# Mutating an antibody Fv against small nuclear ribonucleoprotein G

The target was small nuclear ribonucleoprotein G from Ascomycota, possibly a single domain of it.

Target sequence: MAPAQPELKKYLDKRLFVQLNGSRQVVGVLRGYDVFLNIVLDEAFEEKDGGQKVPLGMVAIRGNSVVMLEALERIGGDDRR

Starting Fv, heavy chain (HC) and light chain (LC): VH: QVQLQQSDAELVKPGASVKISCKASGYTFTRDYMHWAKQKPEQGLEWIGYIDPEDGTTKYNEKFKGKATLTADKSSSTAYMQLNSLTSEDSAVYFCKRNDYRHWGQGTTLTVSS VL: DIQMTQSPASLSVSVGETVTITCRASENVGRYLAWYQQKQGKSPQLLVYAIYLLEDGVPSRFSGSGSGTQYSLKINSLQSEDFGSYYCQHNYHAPLTFGGGTRLEIK

Computed backbone of the complex, before any changes:
Amino acid sequence: MAPAQPELKKYLDKRLFVQLNGSRQVVGVLRGYDVFLNIVLDEAFEEKDGGQKVPLGMVAIRGNSVVMLEALERIGGDDRR
Amino acid sequence: QVQLQQSDAELVKPGASVKISCKASGYTFTRDYMHWAKQKPEQGLEWIGYIDPEDGTTKYNEKFKGKATLTADKSSSTAYMQLNSLTSEDSAVYFCKRNDYRHWGQGTTLTVSS
Amino acid sequence: DIQMTQSPASLSVSVGETVTITCRASENVGRYLAWYQQKQGKSPQLLVYAIYLLEDGVPSRFSGSGSGTQYSLKINSLQSEDFGSYYCQHNYHAPLTFGGGTRLEIK
Repeated sequence: MAPAQPELKKYLDKRLFVQLNGSRQVVGVLRGYDVFLNIVLDEAFEEKDGGQKVPLGMVAIRGNSVVMLEALERIGGDDRR
Repeated sequence: QVQLQQSDAELVKPGASVKISCKASGYTFTRDYMHWAKQKPEQGLEWIGYIDPEDGTTKYNEKFKGKATLTADKSSSTAYMQLNSLTSEDSAVYFCKRNDYRHWGQGTTLTVSS
Repeated sequence: DIQMTQSPASLSVSVGETVTITCRASENVGRYLAWYQQKQGKSPQLLVYAIYLLEDGVPSRFSGSGSGTQYSLKINSLQSEDFGSYYCQHNYHAPLTFGGGTRLEIK
């Protein structure tokens, strides 16, 4: 399941990698979210095999489709292992 | 449009201090860390540290502890780096860099000479 | 600290050639690996982030690859505007070290 709401606040305006159900992967900039972890990504694209990018523009993603989120920009460069 | 505008080049004497500024625009200053880097002529880049403008939290490369002090002013959306006890080894171009990988200041050339 | 060993340090090549620049990290940095191009007297510009994702506006002749501790930037069919310096950097944990750089010069 995706992380709780307070953690998503730290990701606002940051580029995310989003793993979806069905082995689909989307990259985009987090512009909004709600308590059910529905998210809005901007400048989004779907990552295909071999790194091919399929532009999506601005998209809304249902929280129940999200398997995992990962910031592509470390929050402040601070990452406790 | 995101922009990081750095202060002008400095020519200073050994032993002095200097404060370099980096004014941010086009994004919410407090939502992203600001990094600093050093580049000596004909040499690579060295990471100095970062500051979280929201609360002033800093992290330094050990090599720059005591040399560099990072601060930020939320009201002016400006990050600062102070360099103390300057020597010729501090002569370099210094960059501010947004944590997003892609936005850099234009660089500030510091020349420390007798 | 994670060391980034970049090679070659310099390379003299002709327009139209294909080059590969490598970085080896002293430990796995996940996908937190970026490549920058720097022209003389300018600030670095992002080419590739997350190992292989091209920044918008970067020509498709650039590509990034790698896994674990070995990473590469490949430039197919070099153009005159591609000469300059190239750096890798990890953004995995502090200190966020750069590779030593690669100076790409016209032969």

The site combined strand residues, including D13, K14, R15, E47 and E70, with a loop running from L72 to D78. Binder residues are labelled HC or LC, unlabelled residues belong to the target, and numbering is sequential along each chain. All structures and binding effects here were computed, not measured. Each mutant was built on and compared with the incumbent, the best design so far.

## 1. LC Y to M at position 32 and Y to F at position 52

LC Y32 (CDR-L1) hydrogen-bonded to E70 and the A71 backbone and lay against L72 and R74. LC Y52 (CDR-L2) hydrogen-bonded to E47. Checked in silico, the pair looked like a large downgrade. No reliable pose emerged. Both mutations removed a bonding hydroxyl, so either could have been responsible.

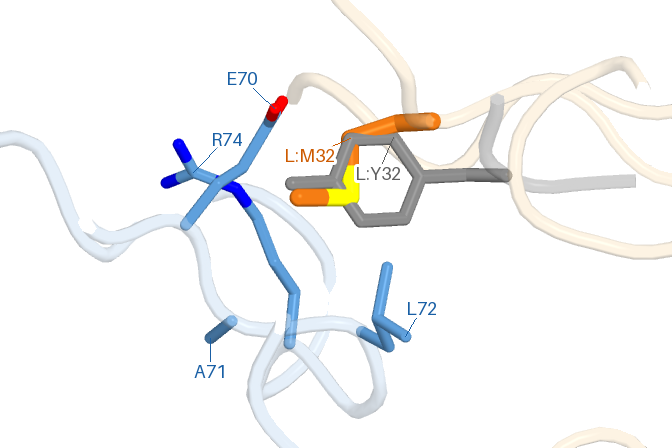
LC Y to M at position 32 near E70, A71, L72 and R74, with the old side chain gray, the new one orange and target residues blue. Only one of the repeated predictions is pictured each time, with dashes for its possible hydrogen bonds; only those that persist from model to model count as bonds in the text.

## 2. LC N to D at position 91

LC N91 (CDR-L3) only grazed R74 and G77. The predicted binding call was a gain, and this mutant became the incumbent. LC D91 also made little contact, while the backbone hydrogen bond from HC N99 moved from R74 to I75. A negative charge near R74 may have helped.

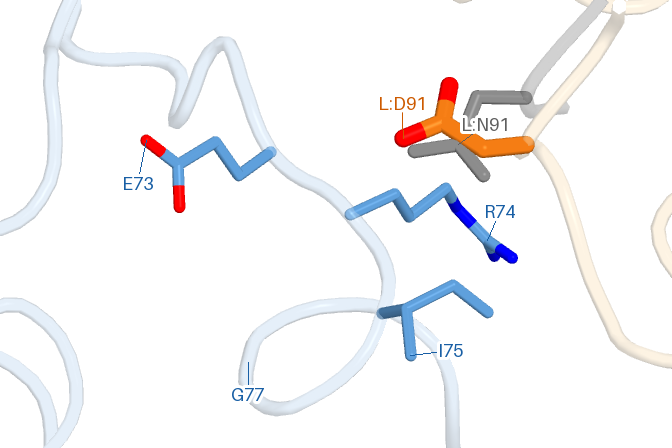
LC N to D at position 91, with E73, R74, I75 and G77.

## 3. HC R to D at position 102

HC R102 (CDR-H3) rested against R15 despite their like charges. Predicted binding went down sharply. HC D102 and LC E55 both formed salt bridges with R15, but LC Y92 lost its packing on R74 and LC R31 its packing on E70. Those losses may have outweighed the better charge match.

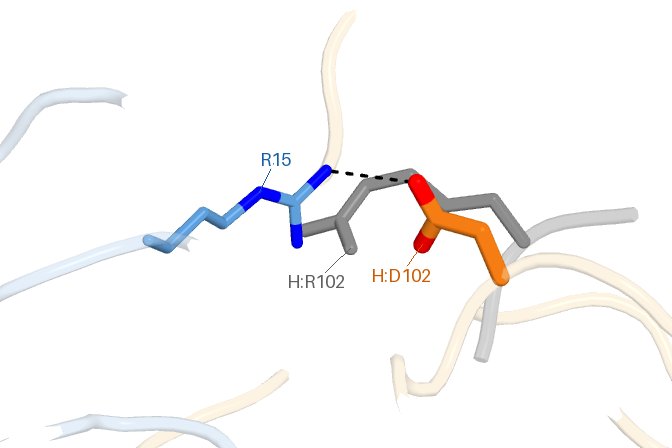
HC R to D at position 102, beside R15.

## 4. LC Y to V at position 32

LC Y32 bonded to E70 and A71 and covered L72 and R74. Checked in silico, valine looked like a downgrade. It touched R80 instead, and HC Y101 lost its bond to the L72 backbone. Valine was probably too short to replace the ring.

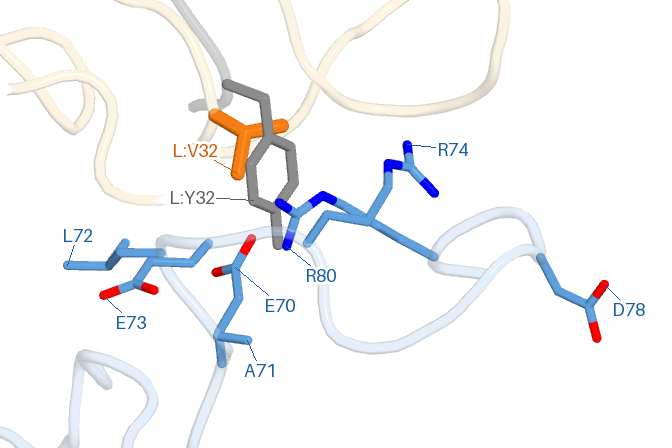
LC Y to V at position 32, with E70 through R74 and R80.

## 5. LC A to L at position 50

LC A50 (CDR-L2) brushed L72. The computed binding call was a large loss. The complex could not be modelled with confidence; perhaps there was no room for leucine.

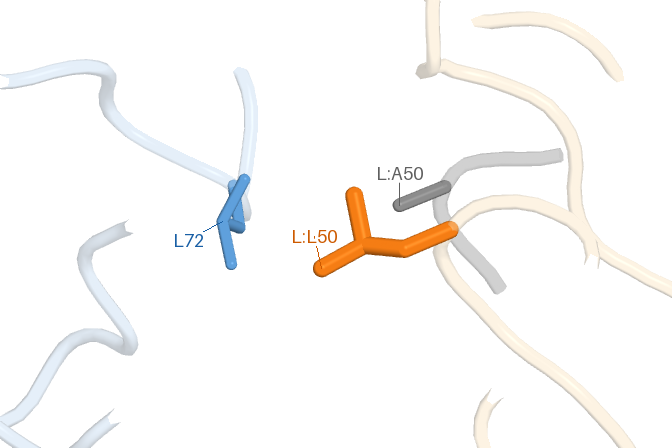
LC A to L at position 50, beside L72.

## 6. LC Y to F at position 52 and L to F at position 54

In CDR-L2, LC Y52 hydrogen-bonded to E47, and the LC L54 backbone to K53. Predicted binding fell steeply, leaving no trustworthy pose. As in mutant 1, the hydroxyl facing E47 was gone, but its effect was not isolated.

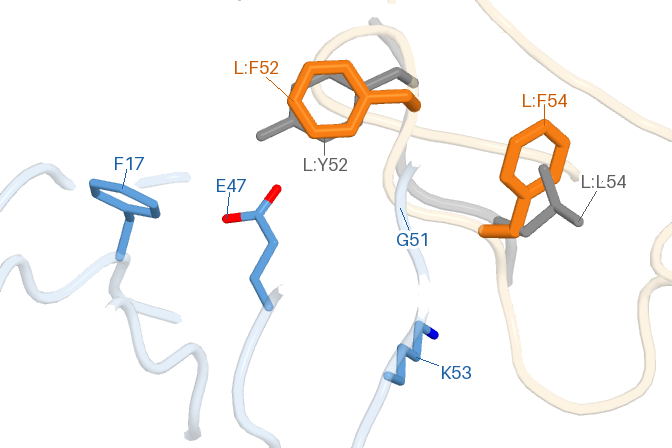
LC Y to F at position 52 and L to F at position 54, with F17, E47, G51 and K53.

## 7. HC Y to W at position 50 and LC L to N at position 53

HC Y50 (CDR-H2) leaned on I75, and LC L53 (CDR-L2) on F45. In silico, this looked like a downgrade. The pose shifted, HC W50 met G77, and LC N53 only skimmed F45. A polar amide probably suited that hydrophobic spot poorly, though the tryptophan could have contributed.

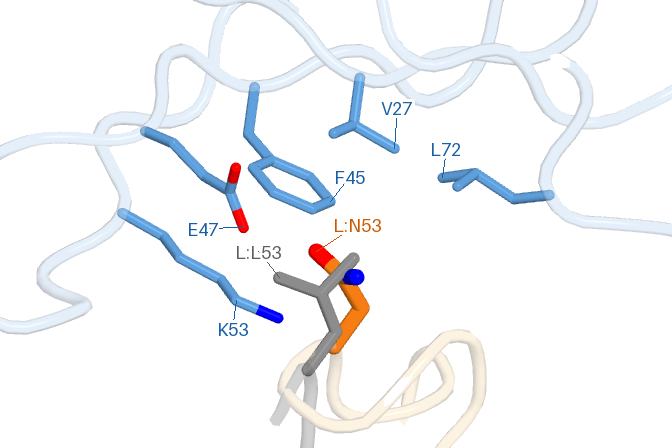
LC L to N at position 53, with V27, F45, E47, K53 and L72.

## 8. LC D to W at position 91 and A to V at position 94

In CDR-L3, LC D91 sat loosely by E73, R74 and I75, and LC A94 by I75. The predicted call was a loss. LC V94 packed against I75, but LC W91 added little contact. Losing the acid near R74 may have cost more than the packing returned.

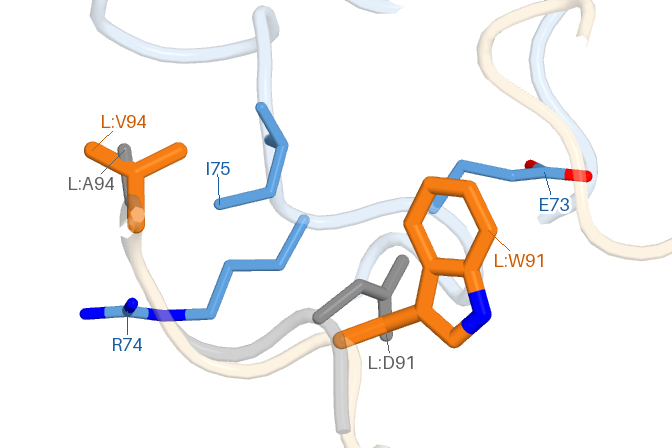
LC D to W at position 91 and A to V at position 94, with E73, R74 and I75.

## 9. HC D to H at position 32 and LC D to Q at position 91

HC D32 (CDR-H1) formed a salt bridge with K14 but sat near the like-charged E73. LC D91 lightly touched the loop. Predicted binding went up, making this the incumbent. HC H32 packed against D13 and K14, while LC Q91 hardly reached R74. Relief of repulsion from E73 was plausible, though neither mutation was tested alone.

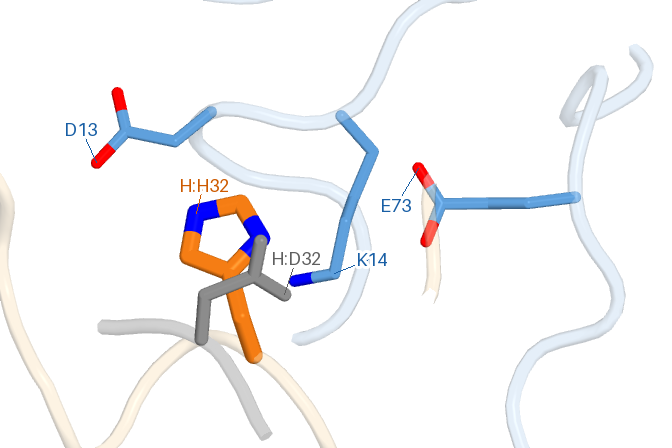
HC D to H at position 32, with D13, K14 and E73.

## 10. LC Y to W at position 92

LC Y92 (CDR-L3) lay against R74 and bonded to it through the backbone. In silico, the swap looked like a wash, and the incumbent stayed. LC W92 kept both interactions, and HC Y50 gained bonds to D78. Either ring apparently suited the arginine.

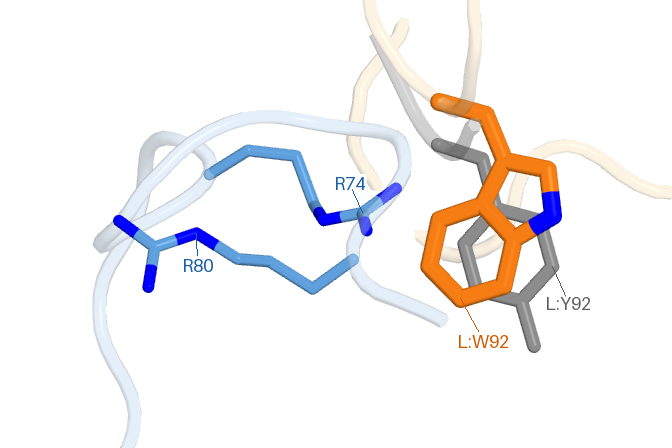
LC Y to W at position 92, with R74 and R80.

## 11. HC D to H at position 100 and LC Y to E at position 32

HC D100 (CDR-H3) just reached E73, while LC Y32 covered L72, E73 and R74. The predicted call was a heavy loss, with no credible pose. Trading the ring for an acid near E70 and E73 was a likely cause, but the histidine's share was unknown.

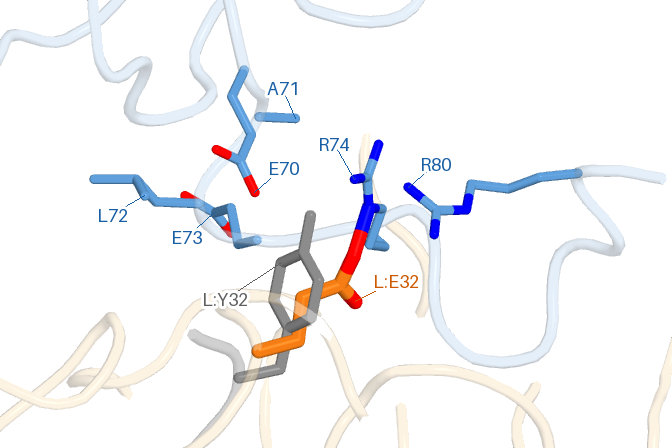
LC Y to E at position 32, with E70 through R74 and R80.

## 12. LC Y to W at position 49 and Q to Y at position 91

Framework residue LC Y49 pressed on R15, and LC Q91 grazed R74. Predicted binding dropped sharply. The placement was too uncertain to show contacts, though either larger side chain might have crowded the interface.

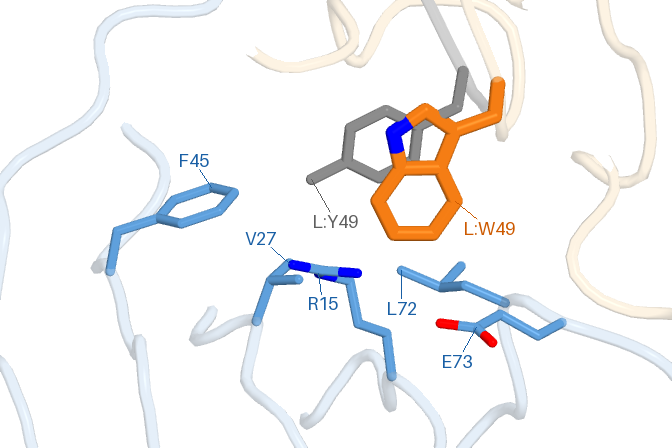
LC Y to W at position 49, with R15, V27, F45, L72 and E73.

## 13. LC Q to D at position 91 and Y to W at position 92

LC Q91 scarcely met R74, while LC Y92 packed against it. In silico, the pair looked like an upgrade and became the incumbent. Both new residues packed against R74, and HC Y33 bonded to the G77 backbone. Since the tryptophan alone had been neutral, the acid probably made the difference, possibly with the ring's help.

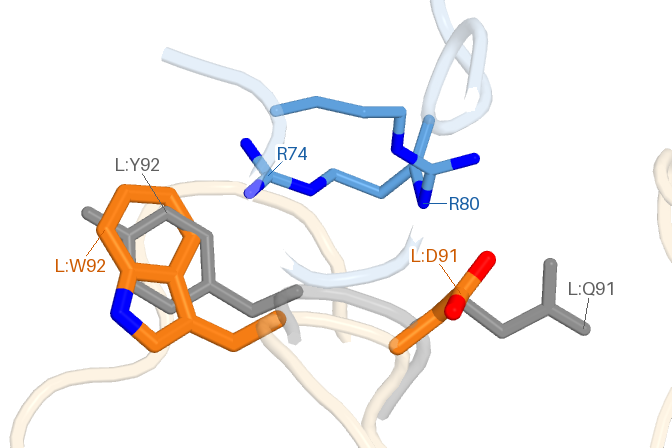
LC Q to D at position 91 and Y to W at position 92, with R74 and R80.

## 14. LC R to S at position 31 and L to V at position 54

LC R31 (CDR-L1) formed a salt bridge with E70 and lay across F17 and L72. The LC L54 backbone bonded to K53. The computed call was a large loss, and no dependable pose was found. Serine lacked arginine's reach and charge, though the valine could not be excluded as a cause.

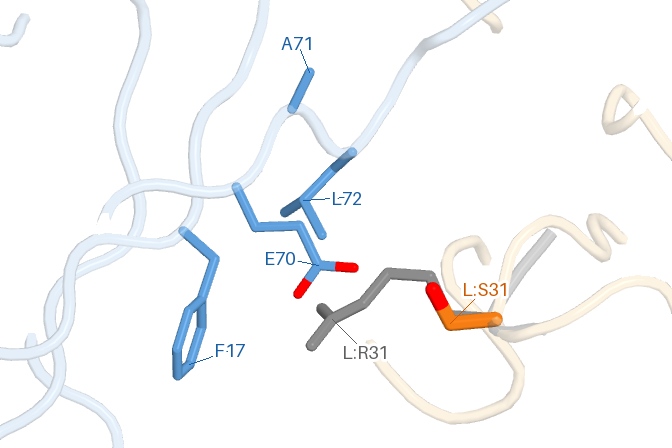
LC R to S at position 31, with F17, E70, A71 and L72.

## 15. LC Y to M at position 32

LC Y32 bonded to the A71 backbone and spanned L72 to R74. Predicted binding went down. LC M32 touched L72, E73 and R80 but lost A71 and R74, and LC W92 stopped packing against R74. Hydrophobic bulk alone seemed a poor substitute for tyrosine.

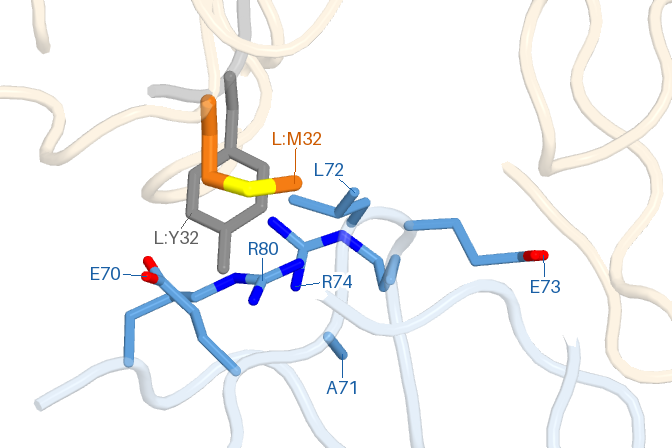
LC Y to M at position 32, with E70 through R74 and R80.

## 16. HC R to W at position 31 and H to F at position 32

In CDR-H1, HC R31 formed a salt bridge with D13 and a backbone bond to K14, and HC H32 rested on both. In silico, this looked like a severe downgrade, without a convincing pose. Hydrophobic rings probably matched this charged patch badly.

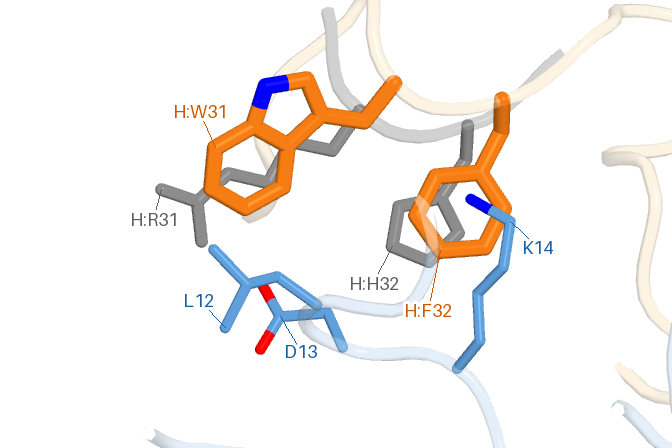
HC R to W at position 31 and H to F at position 32, with L12, D13 and K14.

## 17. LC D to Y at position 91 and A to D at position 94

LC D91 packed against R74, and LC A94 brushed D78. The predicted call was a large loss. LC Y91 kept contact with R74 and bonded to the L72 backbone, and LC D94 formed a salt bridge with R74. HC N99 lost its bond to E73, but the contacts did not explain so large a drop.

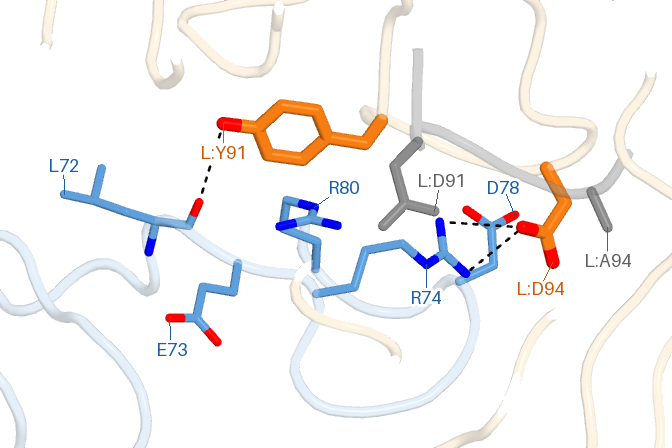
LC D to Y at position 91 and A to D at position 94, with L72, E73, R74, D78 and R80.

## The final design and what the target wanted

Mutant 13 was the best overall, carrying HC D to H at position 32, LC N to D at position 91 and LC Y to W at position 92. It was predicted to bind far better than the start, with moderate confidence in its interface.

Final sequence: VH: QVQLQQSDAELVKPGASVKISCKASGYTFTRHYMHWAKQKPEQGLEWIGYIDPEDGTTKYNEKFKGKATLTADKSSSTAYMQLNSLTSEDSAVYFCKRNDYRHWGQGTTLTVSS VL: DIQMTQSPASLSVSVGETVTITCRASENVGRYLAWYQQKQGKSPQLLVYAIYLLEDGVPSRFSGSGSGTQYSLKINSLQSEDFGSYYCQHDWHAPLTFGGGTRLEIK

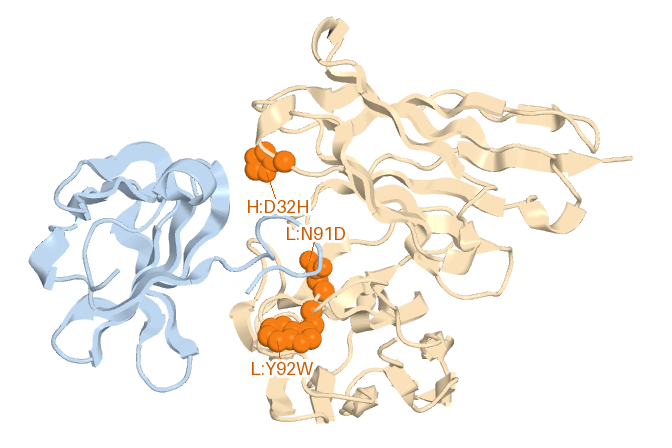
The final complex, with the target pale blue, the binder pale orange and the side chains that differ from the start as orange spheres.

The predictions favored tyrosine at LC 32 against A71 through R74, with aspartate at LC 91 and tyrosine or tryptophan at LC 92 beside R74. On paired mutations alone, they also favored arginine at LC 31 for E70, arginine at HC 31 for D13, histidine at HC 32 by K14, tyrosine at LC 52 for E47 and leucine at LC 53 against F45.

They argued against replacing LC Y32, enlarging LC A50 or putting an acid at HC 102, and every mutant with an aromatic at LC 91 fared worse. A new salt bridge was no guarantee, since those to R15 and R74 both came with large predicted losses.